Minibinder design against a Muribaculaceae response regulator

The target was a DNA-binding response regulator from Muribaculaceae, possibly one domain of the full protein.

Target sequence: MSYQSCEINSTFMKMHPIMKHIESTSEQPCRILIADDEPLVCELMQFNLEKEGFEVDVFRNVDEAYQADLPNYNLFIIDVMMNDMMGMNFAHQLKQTKSTTSIPLIFCTACDGENDIINGLNSGADDYILKPFSMKEMIARVNAVLRRHRMSTPTPPAKVLTCRDMRINIDEMTVYIGDKLIDLTNNEFYLLTLFVNNRNRLFSHNEIIDTIWPGEMPVSRRTIDINIARLRKKLGSYAEQLVDRPGFGYGYVE

Starting binder, 64 residues: MDERMRRRVERLLEYVEEQLEIWKEERRRNGGGSDDRRIEWLEELRAELLELYEEFDRRRRRRR

Co-folded model of the target and the binder:
Amino acid sequence: MSYQSCEINSTFMKMHPIMKHIESTSEQPCRILIADDEPLVCELMQFNLEKEGFEVDVFRNVDEAYQADLPNYNLFIIDVMMNDMMGMNFAHQLKQTKSTTSIPLIFCTACDGENDIINGLNSGADDYILKPFSMKEMIARVNAVLRRHRMSTPTPPAKVLTCRDMRINIDEMTVYIGDKLIDLTNNEFYLLTLFVNNRNRLFSHNEIIDTIWPGEMPVSRRTIDINIARLRKKLGSYAEQLVDRPGFGYGYVE
Amino acid sequence: MDERMRRRVERLLEYVEEQLEIWKEERRRNGGGSDDRRIEWLEELRAELLELYEEFDRRRRRRR
Repeated sequence: MSYQSCEINSTFMKMHPIMKHIESTSEQPCRILIADDEPLVCELMQFNLEKEGFEVDVFRNVDEAYQADLPNYNLFIIDVMMNDMMGMNFAHQLKQTKSTTSIPLIFCTACDGENDIINGLNSGADDYILKPFSMKEMIARVNAVLRRHRMSTPTPPAKVLTCRDMRINIDEMTVYIGDKLIDLTNNEFYLLTLFVNNRNRLFSHNEIIDTIWPGEMPVSRRTIDINIARLRKKLGSYAEQLVDRPGFGYGYVE
Repeated sequence: MDERMRRRVERLLEYVEEQLEIWKEERRRNGGGSDDRRIEWLEELRAELLELYEEFDRRRRRRR
């Protein structure tokens, strides 16, 4: 009857999106594919992204980009207008292909028509950058898209999360407030970690279910409410930071 | 690694300065206005690249 005890805990540690994001960002360089036929843009993006520690492959021809090892990139940056709108077709195919549809995609183009921007976003793009842009703006948008995909704050992922005197050790699954160990169930720990790792963001019941129990048996909204209520009782004064906004969801607000 | 990055900044600066000449001449011929946005962008890029170049140059001089 219970999927929430021993077997789920082992699977959760290895396959949970929060744990996977933390582990992957600490161990592997992020690979970015750029498809743009404008030489200045290609050089600017590649230089600045490589300076930030990314691995960058640049393609000025969509046909060559199709032949790249597409599923192994962490981000696509595509000029929608390149090669007479071939960039838009390439982006559509990336979002319709199972192996690449979950990889974030940014359109970066000189196309400034309102309908073209709307069409790009409707194609599943995660962000849109208009040329001309500054090097700082481009980096900020890349980092924002990658952060949303990892479901983390702009702060690099860490094995220990801290808020004032509360410390959350992800590897040990322990929480301290000052010197006191707080005894949390696994579900309470996962909820706290989700909210503190994504501070100042509210999560709906469906978002919580999809994040913590992806592909599991249906978890009721009431089960989530009960676990959050129990978590609040254990957090003491930190419960004030764990907010409930009816119609919007739950979150940790600083 | 720093030397490779410095040379890339130099090439980008040369390219941006060539583009500035082209766009400023086109502005003179066409009466301006429509070219101002591209020229402003190129000048901002030039300023950003110059800051990076100065940073690399300061690092080289400190090592001496």

The site comprised the target's helix from P39 to K51, the preceding E38, and a stretch from K131 to K136 that runs from a strand through a loop into another helix. All structures and binding effects here were predicted by computation, and none was measured in a laboratory.

1. The first candidate combined L12K in the binder's first helix with R37F, E48Y and L52Y in its second. The starting design had no reliable placement on the target, so the old residues had no assignable contacts. The predicted effect was negative. This candidate could not be placed reliably either, leaving the loss unexplained.

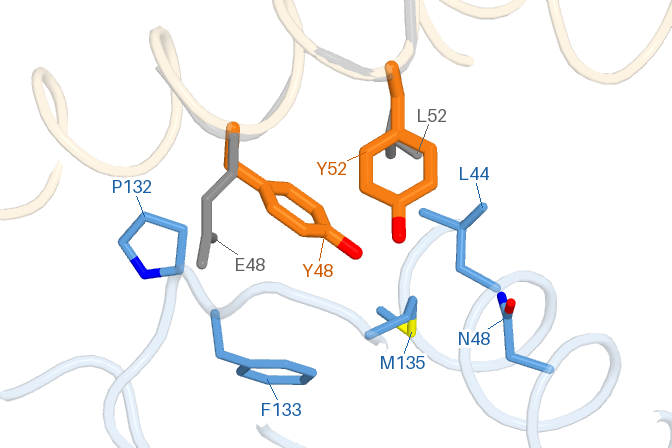
E48Y and L52Y near target L44, F133 and M135, with the old binder overlaid on the new pose, old side chains gray, new ones orange and target residues blue. In every panel, a dashed line is a polar contact in that particular model; a bond that most other predictions lack is treated as absent in the text.

2. M5F and L52S changed one residue in each helix of the starting design, neither with known contacts. The pair was predicted to destabilize the complex. The binding position stayed uncertain, so neither the added ring nor the smaller side chain could be blamed.

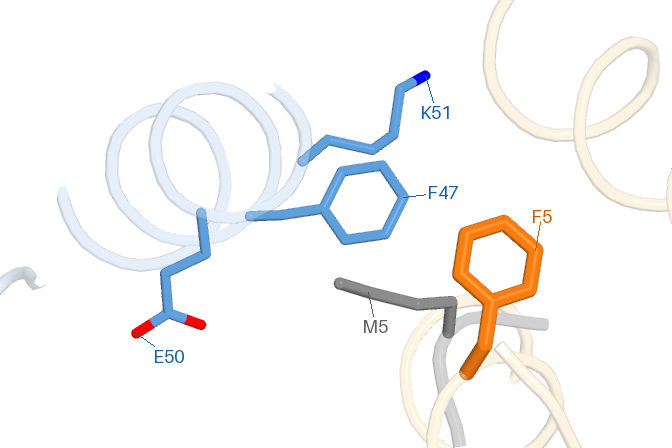
M5F beside target F47, E50 and K51.

3. L45K and E48Q added a positive charge to the second helix and removed a negative one, again where no contacts could be assigned. A predicted loss followed, and no dependable pose emerged to account for it.

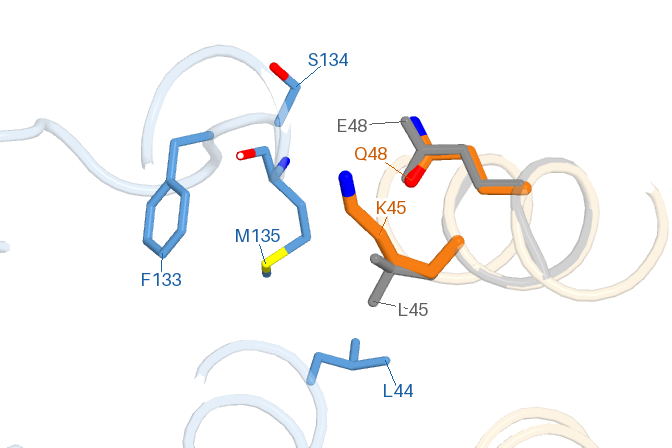
L45K and E48Q near target L44, F133, S134 and M135, with the old binder overlaid on the new pose.

4. R8E, L12M and Y15F altered the first helix and E48A the second, all at positions without established partners. Together they had a negative predicted effect. With the docking still unresolved, the cause was unclear.

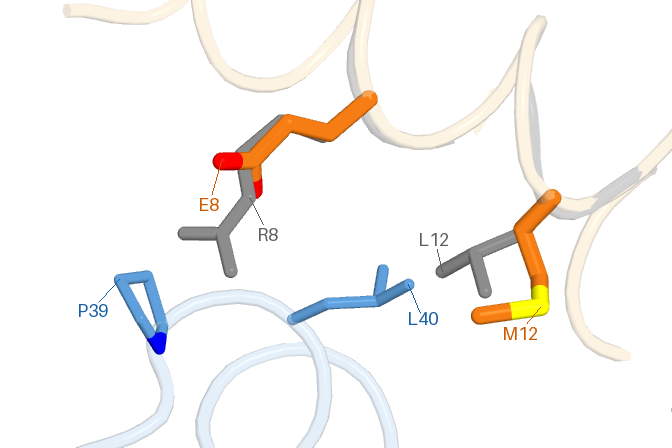
L12M and R8E near target P39 and L40, with the old binder overlaid on the new pose.

5. M5Q, R8A, L45K and E48D replaced two hydrophobic and two charged residues whose contacts were unknown. The set was predicted to destabilize the complex and produced no trustworthy pose. The starting sequence remained the working design.

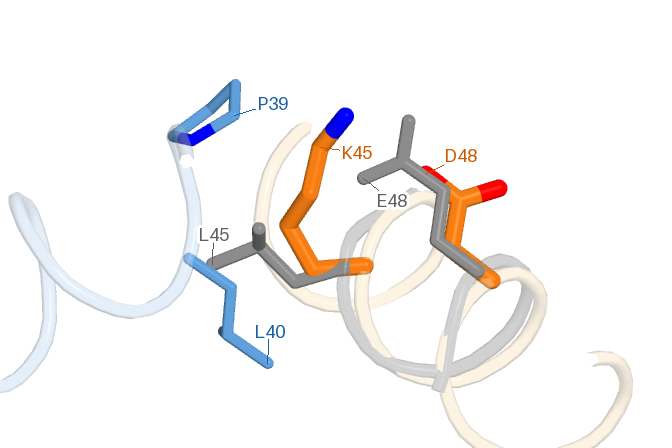
L45K and E48D near target P39 and L40, with the old binder overlaid on the new pose.

6. V9A and L52S shortened a side chain in each helix of the still unplaced binder. The result was a predicted gain, and this became the working design. The binder now had a defined pose: A9 and S52 both rested against target F47, and S52 hydrogen-bonded to target K51. Smaller side chains plausibly made room for the F47 ring. L52S had also been in the unfavorable candidate 2, so it was not helpful in every combination.

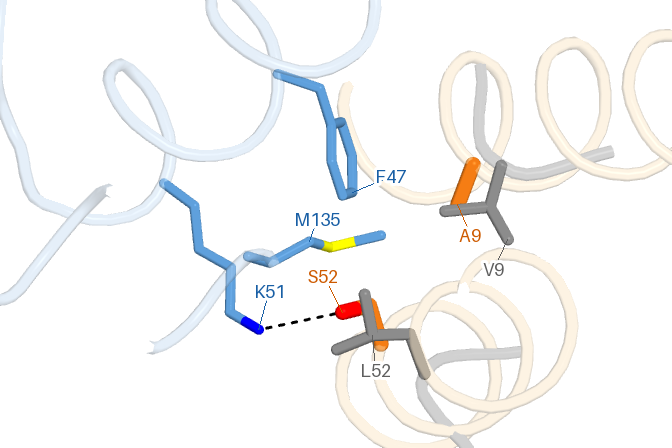
L52S and V9A with target F47, K51 and M135.

7. R37Q removed a charge from the second helix, where R37 only grazed target D112. The predicted effect was neutral, and the working design was unchanged. Q37 made no persistent contact, suggesting that the arginine had contributed little.

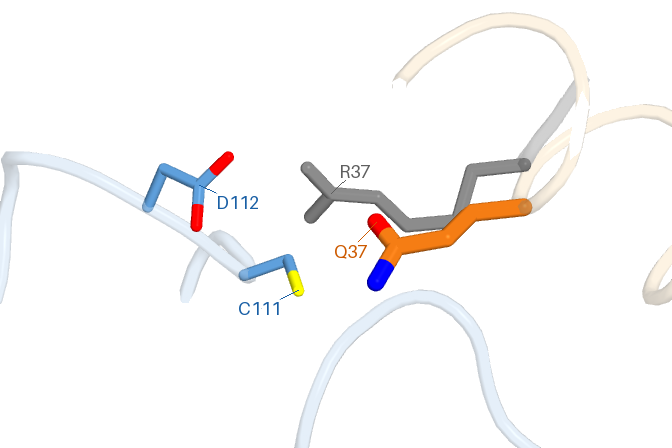
R37Q near target C111 and D112.

8. L45W enlarged a second-helix residue that lay against target L44 and M135. It was predicted to stabilize the complex and was carried forward. W45 kept those partners, reached target M45 and F133, and hydrogen-bonded to the F133 backbone. Binder V16 gained contact with target L44, binder Q19 met target L40, and binder W41 left L40 for F133. The indole probably suited this spot because it offered both a broad nonpolar face and an NH donor.

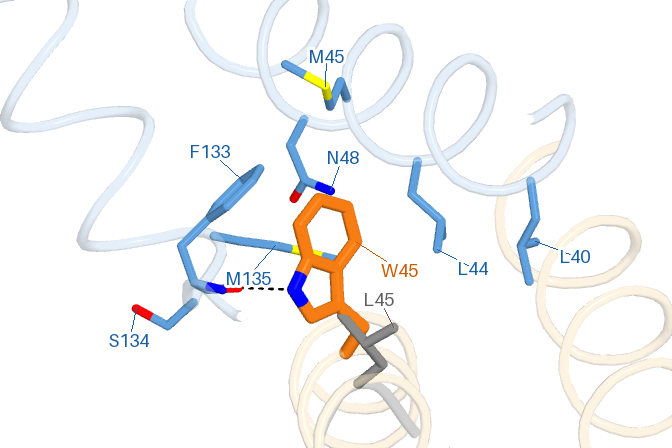
L45W among target L40, L44, M45, F133 and M135.

9. R4Y and W41A came next. Binder R4 had no lasting contact, whereas W41 lay against target V41, K131, P132 and F133 and hydrogen-bonded to the F133 backbone. The predicted gain was large, and both substitutions entered the working design. Y4 made no lasting contact either, A41 touched only target P132, and W45 reached target L40. Binder R8, V16 and L42 lost their links to target E43, L44 and L40, respectively. Removing one of two neighboring tryptophans may have let the helix seat better, although W41A was not tested alone.

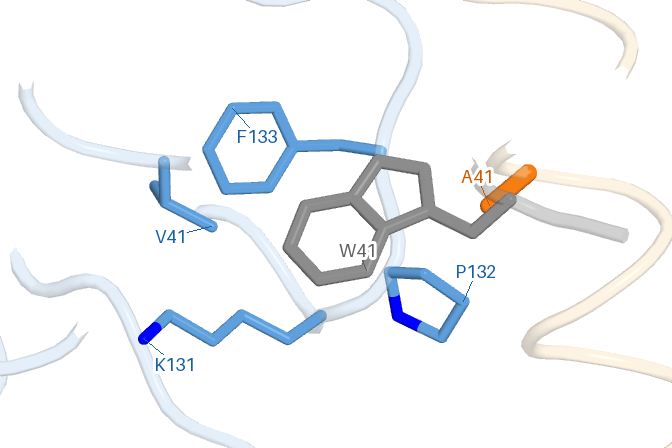
W41A beside target V41, K131, P132 and F133.

10. E44D shortened a second-helix glutamate that leaned on target S134. The prediction was essentially unchanged, and the substitution was dropped. D44 lost the contact, which was evidently worth little.

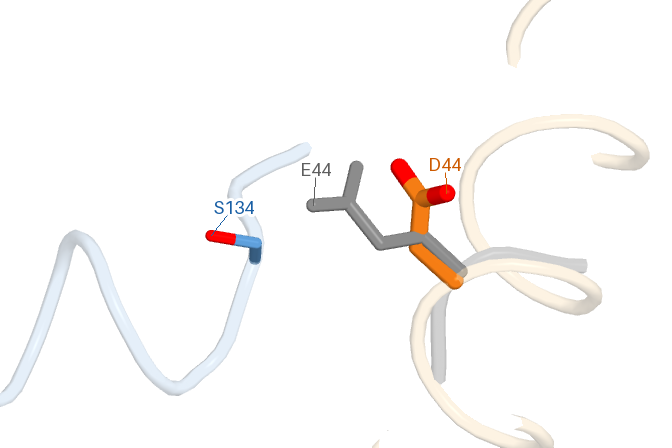
E44D beside target S134.

11. This candidate combined R8K, L42G, E44K and E51M. Binder R8 had a hydrogen bond to target Q46, contact with F47 and a salt bridge to E50. Binder L42 brushed target L40, E44 touched target S134, and E51 paired with target K136. The net predicted effect was neutral, and none was kept. K8 retained F47 and E50, K44 skimmed S134, and G42 and M51 made no stable contact. Binder V16 regained target L44, while binder R38 lost its salt bridge to target E38. Lysine apparently covered much of the arginine's role, and the lost salt bridges were either minor or offset.

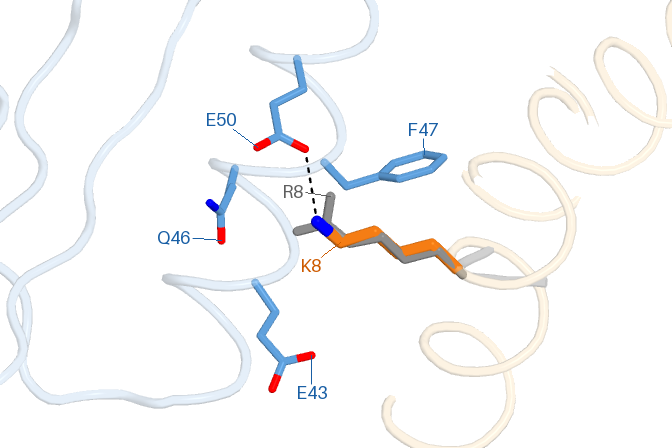
R8K with target E43, Q46, F47 and E50.

12. M5F, Q19E, E44M and F56L were made together. Binder M5 had rested on target F47 and K51, Q19 had grazed target L40, E44 had touched target S134, and F56 had lain against target K51. The predicted effect was positive, and all four joined the working design. F5 extended its contacts to target E50, and M44 to target F133. E19 still grazed L40, L56 only brushed K51, and binder S52 lost its hydrogen bond to K51. Broader nonpolar packing by F5 and M44 was a likely reason, though neither was isolated.

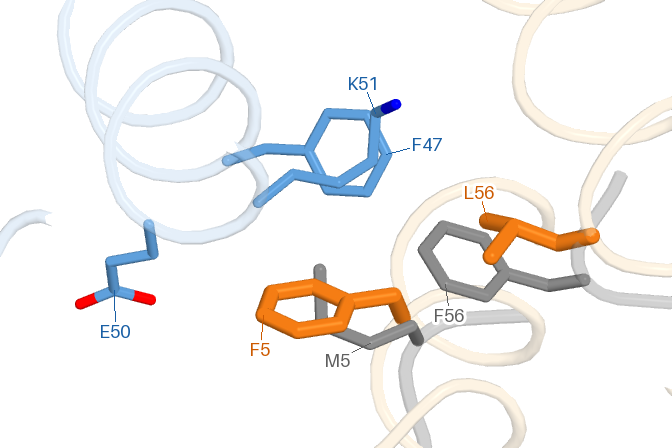
M5F and F56L around target F47, E50 and K51.

13. Y15K replaced a first-helix ring that sat on target L40, and R59E reversed a charge with no regular target partner. No appreciable change was predicted, so the working design stood. K15 lay against target E43 and formed a salt bridge with it, while E59 stayed unengaged. Binder E19 gained contact with L40 as W45 lost it. The new ion pair may simply have balanced the lost packing.

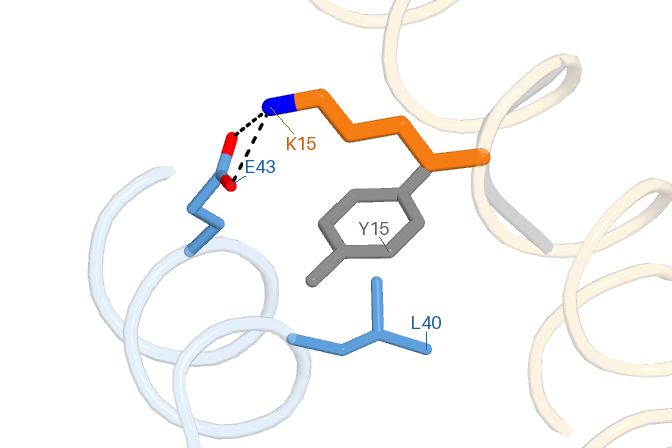
Y15K near target L40 and E43, with the old binder overlaid on the new pose.

14. R6I changed a residue without steady contacts, and W45L replaced the tryptophan that met target L40, L44, M135 and the F133 backbone. The pair was predicted to destabilize the complex and was discarded. I6 stayed unengaged, and L45 kept only L44 and M135. Binder E48 lost its hydrogen bond to the target K136 backbone and S52 lost target F47, although E19 gained L40. Read with candidate 8, this pointed to losing the indole as the likely cause.

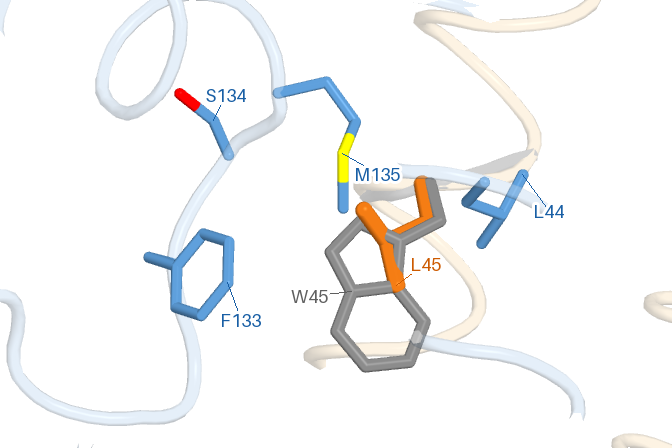
W45L near target L44, F133, S134 and M135, with the old binder overlaid on the new pose.

15. F5Y, A9G, R38L and E51R were applied together. Binder F5 and A9 had both touched target F47, with F5 also reaching E50 and K51, while binder R38 and E51 had formed salt bridges with target E38 and K136. A large predicted loss ruled the candidate out, and it could no longer be placed reliably. Glycine may have weakened the first helix beside F47, and R51 may have repelled K136, but no single cause could be assigned.

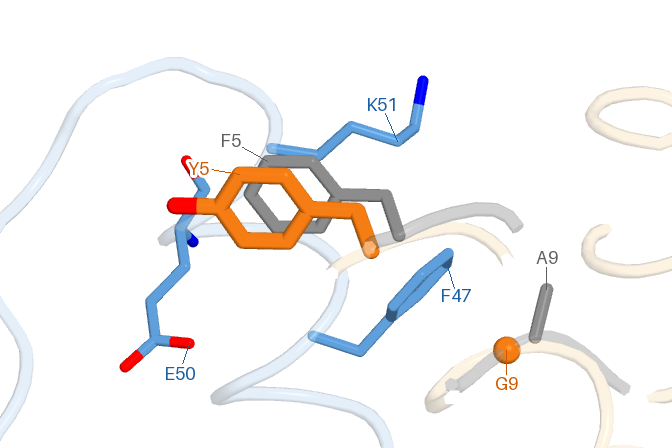
F5Y and A9G near target F47, E50 and K51, with the variant overlaid on the earlier design's pose.

16. F5M and S52K altered two binder residues that touched target F47, the phenylalanine also contacting E50 and K51. The predicted effect was negative, and neither was retained. M5 kept F47 and K51 but lost E50, while K52 left F47 for target K51. Thinner packing around F47, or like charges brought together, could explain the loss.

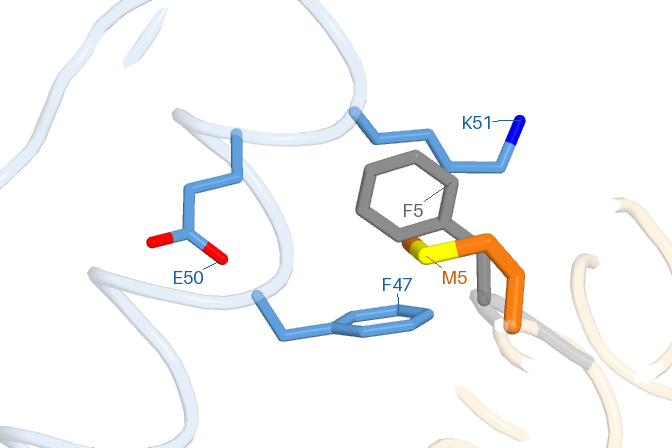
F5M beside target F47, E50 and K51.

17. Y15M replaced the tyrosine on target L40, and R37E reversed a charge that skimmed target K131 and P132. The predicted stability was about the same, and the working design stayed. M15 still met L40, and E37 settled against P132. Neither position seemed to need its original side chain.

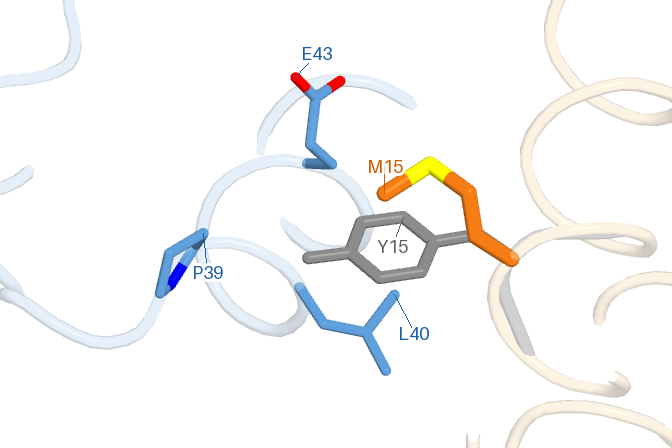
Y15M near target P39, L40 and E43.

18. V16P changed a first-helix residue resting on target L40, and R37N shortened the arginine at the edge of target K131 and P132. The pair was predicted to destabilize the complex severely and was rejected. Neither new residue held a contact. Proline was the likelier cause, since it disrupts helical hydrogen bonding and other substitutions at binder position 37 had been tolerated in candidates 7 and 17.

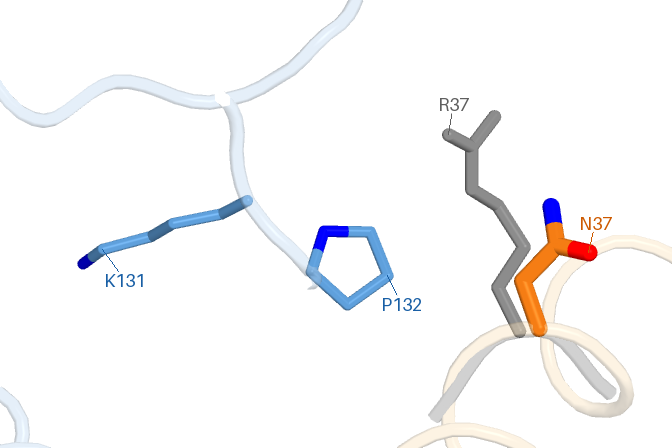
R37N near target K131 and P132.

Candidate 12 was the best design overall, with a confidently modelled interface and a large predicted gain over the start. It carried R4Y, M5F, V9A, Q19E, W41A, E44M, L45W, L52S and F56L.

Final sequence: MDEYFRRRAERLLEYVEEELEIWKEERRRNGGGSDDRRIEALEMWRAELLESYEELDRRRRRRR

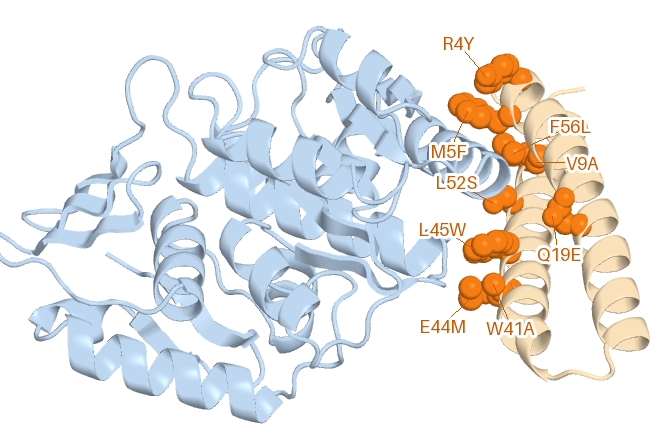
The final complex, with the target pale blue, the binder pale orange and side chains differing from the start as orange spheres.

The predictions favored a binder that covered two adjoining, largely nonpolar patches. Target F47 was surrounded by binder F5, R8, A9, L12, L49 and S52, with small side chains preferred at 9 and 52 and an aromatic ring at 5, though these were only tested in combinations. Target L40, L44 and M135 were covered by binder W45, the best-supported single choice, which also hydrogen-bonded to the target F133 backbone. Nearby, the favored design had a small A41 on target P132, a nonpolar M44 on F133 and S134, and Y15 and V16 on L40.

Polar contacts completed the modelled interface. Binder E48 hydrogen-bonded to the backbone of target M135 and K136, binder R8 paired with target E43 and E50, binder R38 with target E38, and binder E51 with target K136, although the last two pairs could be lost at no net predicted cost. Binder positions 15, 37 and 44 tolerated varied side chains. The predictions argued against leucine at binder position 45 and, less directly, against keeping tryptophan at 41 beside W45, placing lysine at 52, or putting proline or glycine in the contact face of the first helix.